Mutating a minibinder against HrpV

The target was HrpV from Pseudomonas.

Target sequence: MNEVIIRSTDQQDFMTHVGEGRASAWQWAPGIELVFREEGVGWGIALNIQRSAQRPNLFSDTLKRRFEDIESFDGYYICLDGQHTFVIWHALPDELRSSDTLEQILTQVLELAGLKH

Starting minibinder: SSERVKELLRKHFGGIPTMRELIDNVDSLSEEDRELVIEMLRFQLEAAEAIYRKAKRRGASPAILRKLEEIIEDLKELLRAFQ

Backbone model:
């Protein structure tokens, strides 16, 4: 089913849409996008990094960060899809959408991928 | 079995939408998709083993070591299933 995904222009705009339970996407940089939407297992947020935006060793470095602190990064899923998009995903049920919790999840997703903000 | 493989894949990758579809169709994967899964599992296992060795050298708690061992065992079981 094709869902209308609202294009968010900055972090605050994205967080507002998430808080309202509205599917939204925020282009963090060229080829790097944060997407909030309902999936088959519930609502979640994905960081998607297209192949052209992937720096060398992205996958291995991200996995090492994930395993080096498995308690802090519990619940983060990391893969490559069939289009060679690098994906970090975390569930985002209603109770995790408060401004402080959401900001922490956004920070952790970017930190796992080695992206500074 | 196929159900055990699906269970383990869902445990480690099942939150990601594109992986969920792949997992649901694990018995009919194209050669390309099968190779992708094997490669992802090898990356995961290599990273987990590297961090496990580092954790052992540094005297990490038994609880942390057991979690890493469980992850490593699951990944090895998955790789054996895809050989």
């Amino acid at each position: 089913m094709n869902e209308v995904i609202i294009r968010s222009t900055d972090q605050q705009d994205f967080m507002t849409h998430v808080g309202e339970g509205r599917a939204s996407a925020w282009q963090w940089a060229p080829g790097i996008e944060l997407v909030f939407r309902e999936e088959g297992v519930g609502w979640g947020i994905a960081l998607n990094i297209q192949r052209s935006a992937q720096r060398p060793n992205l996958f291995s470095d991200t996995l090492k960060r994930r395993f080096e602190d498995i308690e802090s990064f519990d619940g983060y899923y990391i893969c490559l899809d069939g289009q060679h998009t690098f994906v970090i995903w975390h569930a985002l049920p209603d109770e995790l959408r408060s401004s402080d919790t959401l900001e922490q999840i956004l920070t952790q997703v970017l930190e796992l991928a080695g992206l500074k903000h | 079995s196929s159900e055990r493989v699906k269970e383990l894949l869902r445990k480690h990758f099942g939150g990601i939408p594109t992986m969920r579809e792949l997992i649901d169709n694990v018995d009919s994967l194209s050669e390309e998709d099968r190779e992708l899964v094997i490669e992802m599992l090898r990356f995961q296992l290599e990273a987990a083993e590297a961090i496990y060795r580092k954790a052992k050298r540094r005297g990490a708690s038994p609880a942390i070591l057991r979690k890493l061992e469980e992850i490593i065992e699951d990944l090895k079981e998955l790789l054996r299933a895809f050989q």

Every structure and binding outcome described here was computed, not measured.

The first variant changed Glu3 to Ala in the binder's first helix. It was predicted to bind about as well as the starting design, which stayed the baseline. Neither side chain made a lasting contact with HrpV, which probably explains why the charge was dispensable. Elsewhere, binder Ile16 lost contact with target Ile78 at no apparent cost.

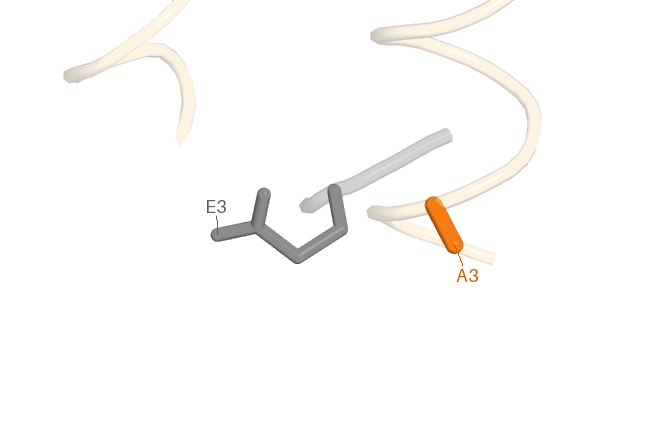
Glu3 to Ala, with the old side chain in gray and the new one in orange; target residues are blue in the close-ups, though none is near enough to appear here. In every panel, a dashed line is a polar contact in that particular model; some don't hold up in repeat predictions, and the text doesn't count them.

Next came Ala48 to Leu in the binder's third helix. The predicted effect on affinity was severely detrimental, and the mutation was dropped. Alanine's methyl group had rested against the ring of target Phe67, whereas the leucine variant could not be placed reliably on HrpV. A larger hydrophobic side chain helps only where there is space to fill, and here there may have been none.

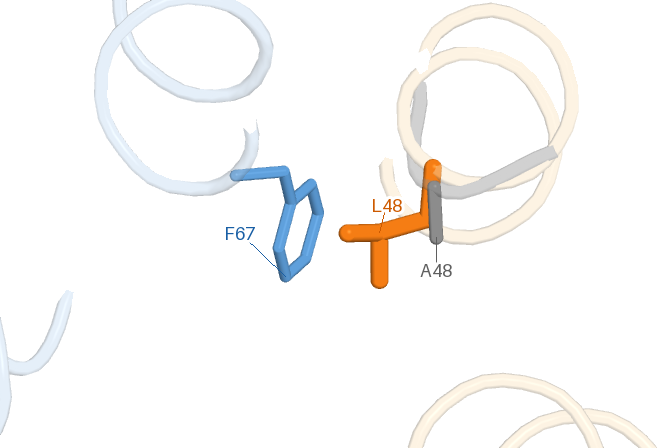
Ala48 to Leu, overlaid on the baseline's pose beside target Phe67.

Another variant combined Leu36 to Val with Ala48 to Val, both in the third helix. After these mutations, the binder showed a large loss in predicted affinity, and neither was kept. Leu36 had reached target Leu80 and Asp81, but the shorter valine reached only Leu80. Val48 still met target Phe67, while its neighbor Ala47 lost contact with that ring. The branched valine may have held the helix away from Phe67, although either mutation could have done the damage.

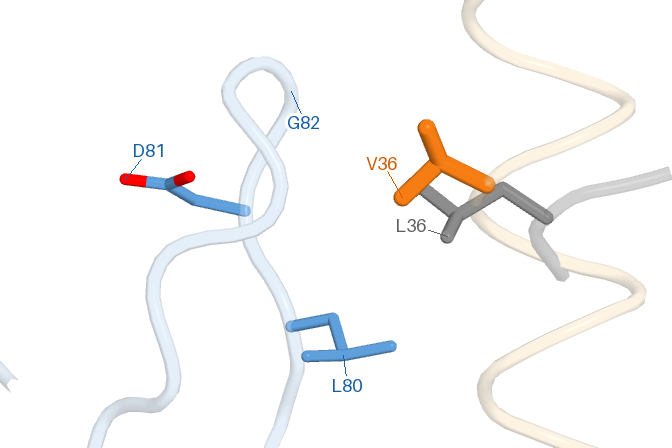
Leu36 to Val, with target Leu80, Asp81 and Gly82.

Ala48 to Trp was then paired with Ile71 to Met in the fourth helix. This variant was modelled as a far worse binder than the baseline and was discarded. Both original residues had leaned on target Phe67, and with them replaced, no dependable binding arrangement emerged. Crowding by the bulky tryptophan would fit the leucine result, but the methionine's share could not be separated out.

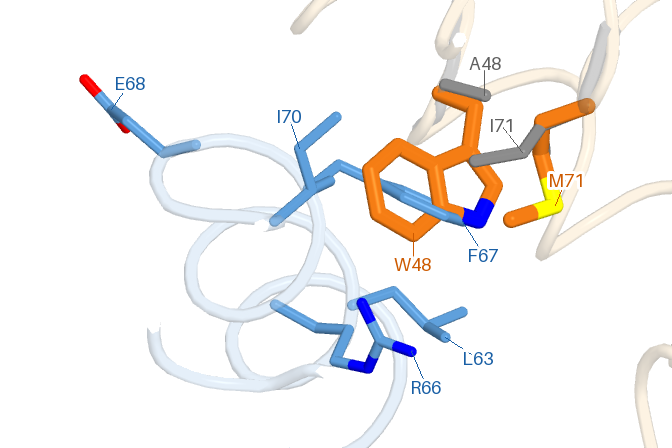
Ala48 to Trp and Ile71 to Met, overlaid on the baseline's pose with target Leu63, Arg66, Phe67, Glu68 and Ile70.

In the loop after the binder's first helix, Gly15 was changed to Asp. The computed effect on affinity was beneficial, and this variant became the baseline. Glycine had only grazed target Tyr77 and Trp89, whereas aspartate lay against target Val41. Nearby, binder Ile16 gained target Trp89 and lost Ile78, and binder Thr18 gained target Cys79. No salt bridge appeared, so the benefit may have come from added contact surface or from a less flexible loop, since glycine allows the backbone unusual freedom.

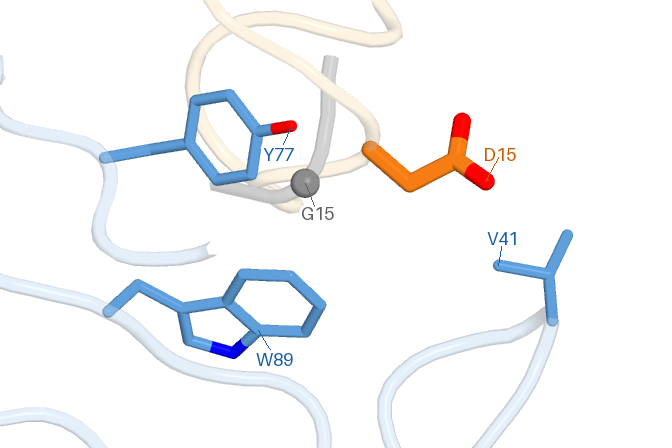
Gly15 to Asp, with target Val41, Tyr77 and Trp89.

His12 to Phe followed, near the end of the first helix. With this mutation the binder gained predicted affinity, so Phe12 joined Asp15 in the baseline. Both rings merely brushed target Tyr77, so direct contact did not explain the gain. Elsewhere, binder Phe13 met target Cys79, Ile16 recovered target Ile78, and Phe43 reached target Ser60. Binder Thr18 left Cys79, and binder Glu39 lost a hydrogen bond to target His84. The more hydrophobic ring may have acted indirectly, by changing how its neighbors settled.

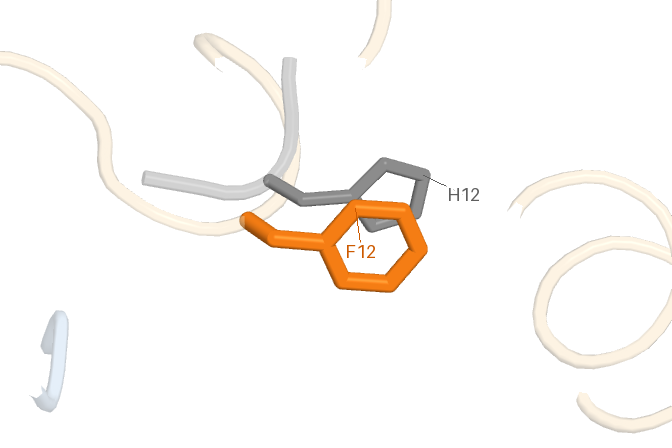
His12 to Phe, with no target residue close enough to be drawn.

The next variant changed Ile16 to Ala in the loop. It was expected to bind HrpV about as well as the baseline and was not adopted. Isoleucine had stretched across target Tyr77, Ile78, Cys79 and Trp89, a largely hydrophobic patch on the strands. Alanine kept only Trp89, and binder Phe43 also lost target Ser60. The contacts did not explain why this cost so little, a reminder that a well-connected residue need not be essential.

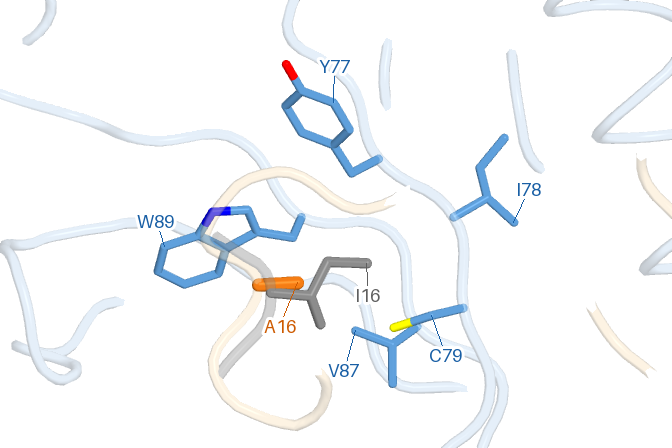
Ile16 to Ala, with target Tyr77, Ile78, Cys79, Val87 and Trp89.

Met40 to Glu put a charge into the third helix. No clear effect on affinity was predicted, and methionine stayed. Glutamate preserved the contacts with target Phe59, Cys79 and Leu80 and added a hydrogen bond to the Leu80 backbone. Binder Ile71 gained target Ile70, while Leu36 lost target Leu80 and Phe43 lost target Ser60. The new bond may only have repaid the cost of drawing a carboxylate out of water into hydrophobic surroundings.

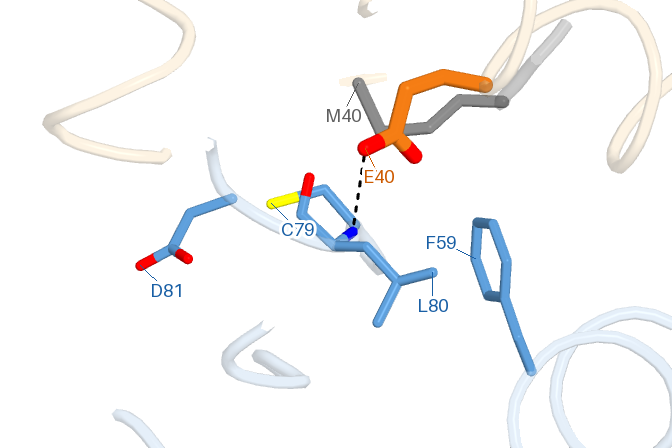
Met40 to Glu, with target Phe59, Cys79, Leu80 and Asp81.

Ile16 to Ala returned alongside Ala50 to Asp in the third helix. After both mutations, predicted affinity was roughly level with the baseline, which was left unchanged. Ala16 again held only target Trp89. Ala50 had scarcely reached target Lys64, but aspartate lay against it and formed a salt bridge, and binder Glu39 regained its hydrogen bond to target His84. Since Ala16 alone had also been neutral, the new charge pair seemed to add little, as is common when water competes for both partners.

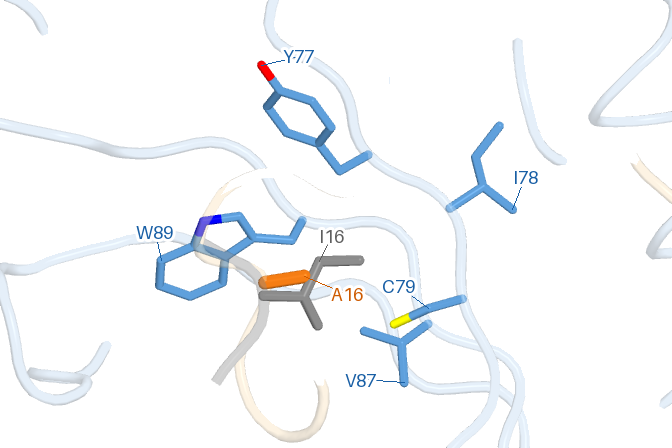
Ile16 to Ala in the paired variant, with target Tyr77, Ile78, Cys79, Val87 and Trp89.

Gln44 to His and Ile51 to Val came together in the third helix. The variant was modelled as about as good a binder as the baseline, and neither mutation was carried forward. Glutamine had touched target Leu63, and the histidine ring extended this to Phe59. Valine, though smaller than isoleucine, still met target Lys64, Phe67 and Glu68. The hydrogen bond from binder Glu39 to target His84 also returned, but the added contacts brought no evident advantage.

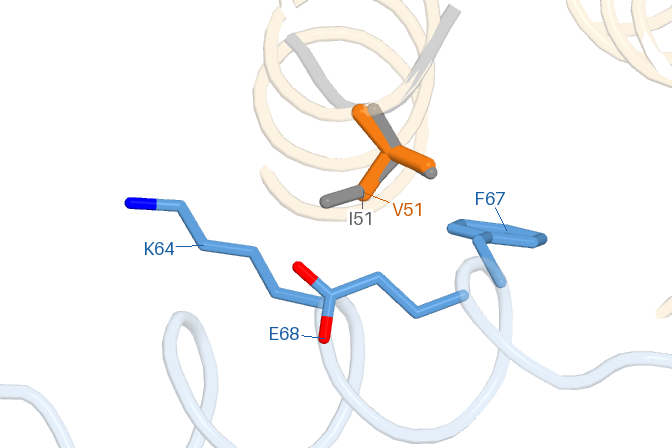
Ile51 to Val, with target Lys64, Phe67 and Glu68.

Met19 to Leu, in the second helix, was combined with Ala48 to Met. The expected effect on affinity was strongly detrimental, and both were dropped. Met19 had sat against target Cys79 and Ala48 against target Phe67, but the variant had no trustworthy placement from which to read new contacts. Leu19 may have contributed. Still, every variant that enlarged residue 48 had fared much worse, suggesting that even a flexible methionine needed too much room.

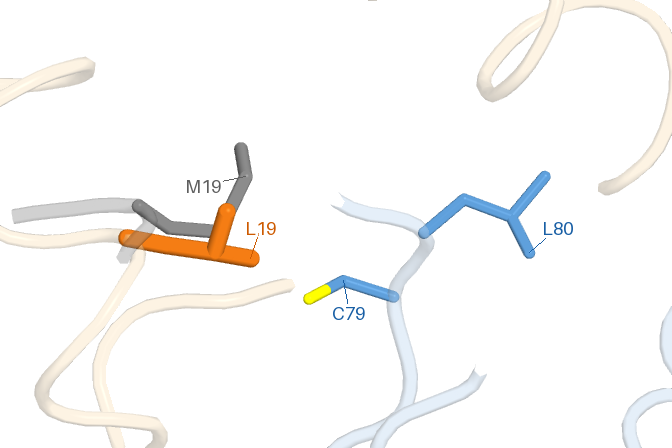
Met19 to Leu, overlaid on the baseline's pose with target Cys79 and Leu80.

The next pair was Thr18 to Pro in the second helix and Gln44 to Phe in the third. After these mutations, the binder showed a gain in predicted affinity, and both entered the baseline. Proline kept threonine's contact with target Asp81 and added Cys79. Where glutamine had met only target Leu63, phenylalanine spanned Phe59, Leu63 and Phe67. Binder Ile16 also gained target Val87, and binder Glu39 bonded to target His84 again. An aromatic ring plausibly suited that hydrophobic face of the target helix, and proline may have stiffened the start of its own helix, but neither mutation was tested alone.

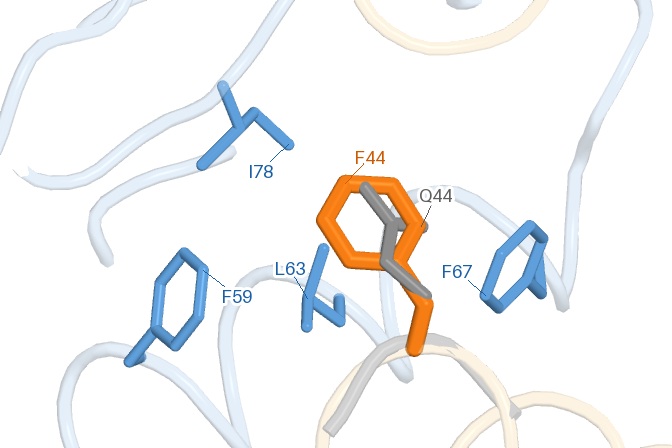
Gln44 to Phe, with target Phe59, Leu63, Phe67 and Ile78.

Phe13 to Ile and Pro17 to Phe altered the helix ends on either side of the binder's loop. This variant was predicted to bind far worse than the baseline and was set aside. Phe13 had rested on target Cys79, whereas isoleucine only skimmed Ile78 and Cys79. Pro17 had met target Glu39 and Trp89, and phenylalanine kept only the glutamate. Binder Ile16 also lost target Ile78 and Val87, and Leu36 lost target Asp81. The pair seemed to unseat this region from the target's strands, though the blame could not be divided.

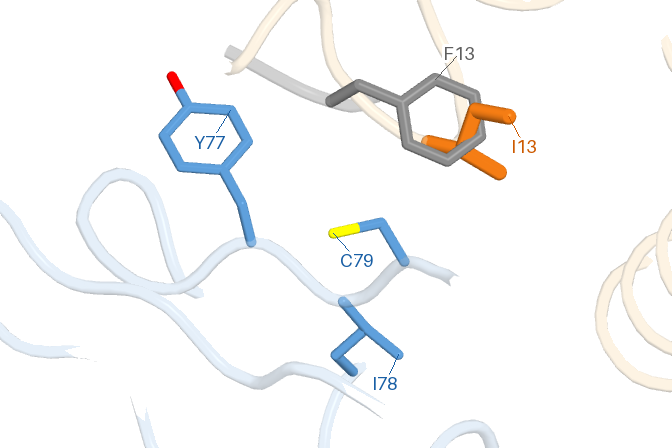
Phe13 to Ile, with target Tyr77, Ile78 and Cys79.

Ile51 to Val was then tried alone. Essentially no effect on affinity was predicted, and isoleucine remained. Valine again preserved the contacts with target Lys64, Phe67 and Glu68, although binder Leu68 lost target Ile70. Isoleucine's extra carbon apparently mattered little here.

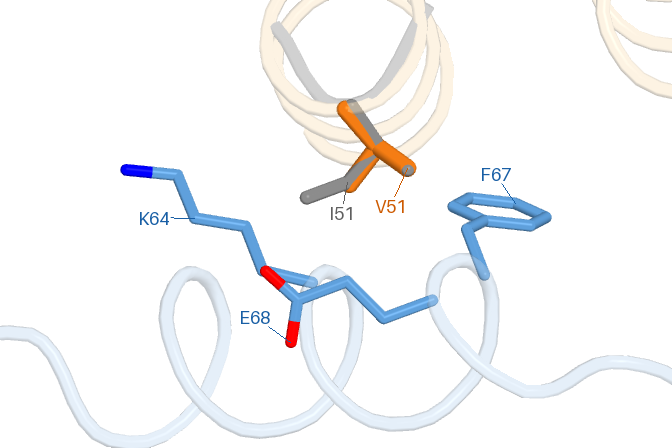
Ile51 to Val as a single mutation, with target Lys64, Phe67 and Glu68.

After Phe43 to Met in the third helix, the binder's computed affinity was about on a par with the baseline, which kept its phenylalanine. The ring had contacted target Phe59 and Ser60, while methionine held only Phe59, and binder Glu39 lost its hydrogen bond to target His84. A flexible hydrophobic chain seemed able to stand in for the aromatic ring.

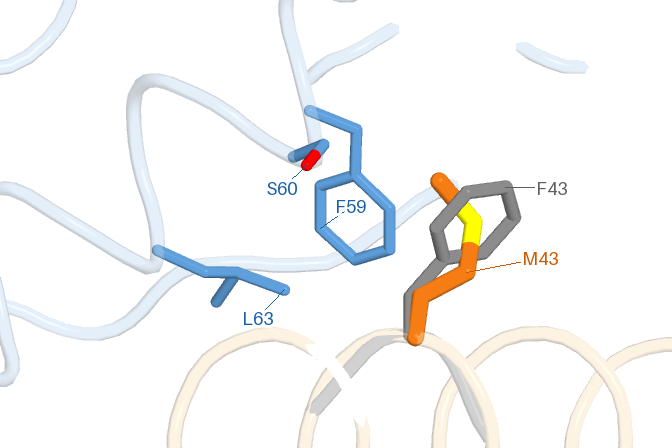
Phe43 to Met, with target Phe59, Ser60 and Leu63.

Another variant changed the binder's Glu39 to His, also in the third helix. It was predicted to bind about as well as the baseline and was not retained. Histidine gave up the hydrogen bond to target His84 and made only glancing contact with target Leu80, which binder Leu36 no longer reached. That bond had come and gone in earlier variants without tracking their outcomes, so it was probably a minor contributor.

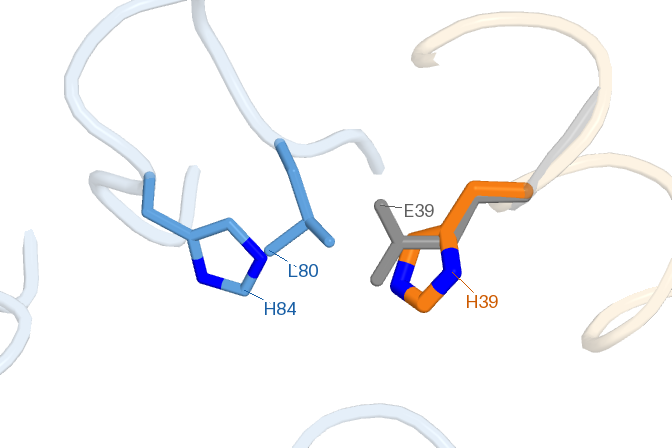
Binder Glu39 to His, with target Leu80 and His84.

Phe44 to Val was paired with Leu68 to Arg in the fourth helix. The predicted effect on affinity was detrimental, and the baseline stood. Valine kept target Leu63 and Phe67 but fell short of Phe59. Arginine traded leucine's hydrophobic contact with target Ile70 for hydrogen bonds to the backbone of target Phe67 and Glu68. Binder Arg20 gained contact with target Val41 and a hydrogen bond to the backbone of target Glu39, while Leu36 lost target Leu80. The new polar bonds apparently did not make up for the lost hydrophobic contact, though neither mutation was isolated.

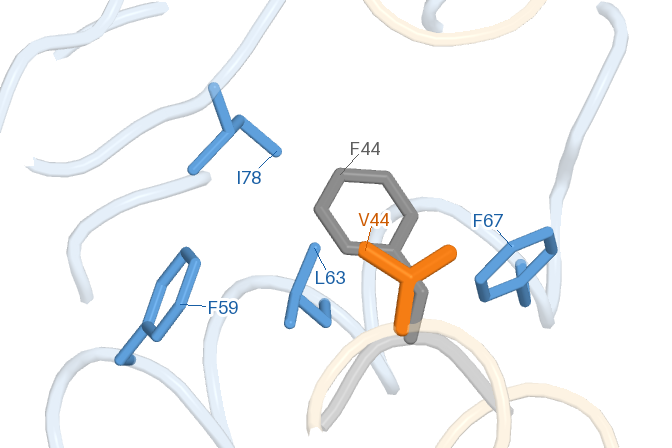
Phe44 to Val, with target Phe59, Leu63, Phe67 and Ile78.

The best design overall carried His12 to Phe, Gly15 to Asp, Thr18 to Pro and Gln44 to Phe. It was predicted to bind far better than the starting design, and its interface was modelled with confidence.

Final minibinder: SSERVKELLRKFFGDIPPMRELIDNVDSLSEEDRELVIEMLRFFLEAAEAIYRKAKRRGASPAILRKLEEIIEDLKELLRAFQ

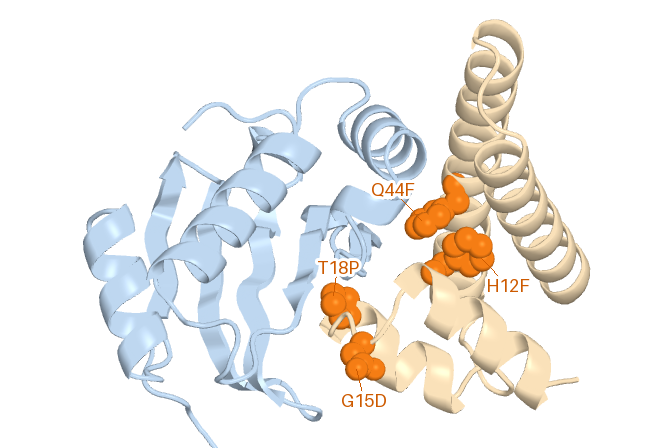
The whole final complex, with HrpV in pale blue, the binder in pale orange and the side chains that differ from the start as orange spheres.

The predictions favored a binder that covered two largely hydrophobic surfaces of HrpV. One was the helical face bearing target Phe59, Leu63 and Phe67, met by binder Met40, Phe43, Phe44, Ala47, Ala48, Ile51 and Ile71, with Leu68 against target Ile70. Here the preferred combination had a large aromatic residue at position 44 and a small alanine at 48, although the evidence for 44 came only from paired mutations. Methionine at 43, valine at 51 and even glutamate at 40 were tolerated. Salt bridges from binder Lys54 to target Glu68 and from binder Lys67 to target Glu71 bordered this face, but their worth was not tested.

The other surface lay on the strands around target Cys79 and Trp89, covered by binder Phe13, residues 15 to 19 and Leu36. There the predictions favored aspartate at 15 and, probably indirectly, phenylalanine at 12, with proline at 18 as part of a beneficial pair. Position 16 accepted isoleucine or alanine. The models argued against replacing Phe13 and Pro17 together, against shrinking Phe44 while putting a charge at 68, and most consistently against enlarging Ala48. Extra hydrogen bonds and salt bridges did not reliably raise predicted affinity, and a close fit seemed to count for more.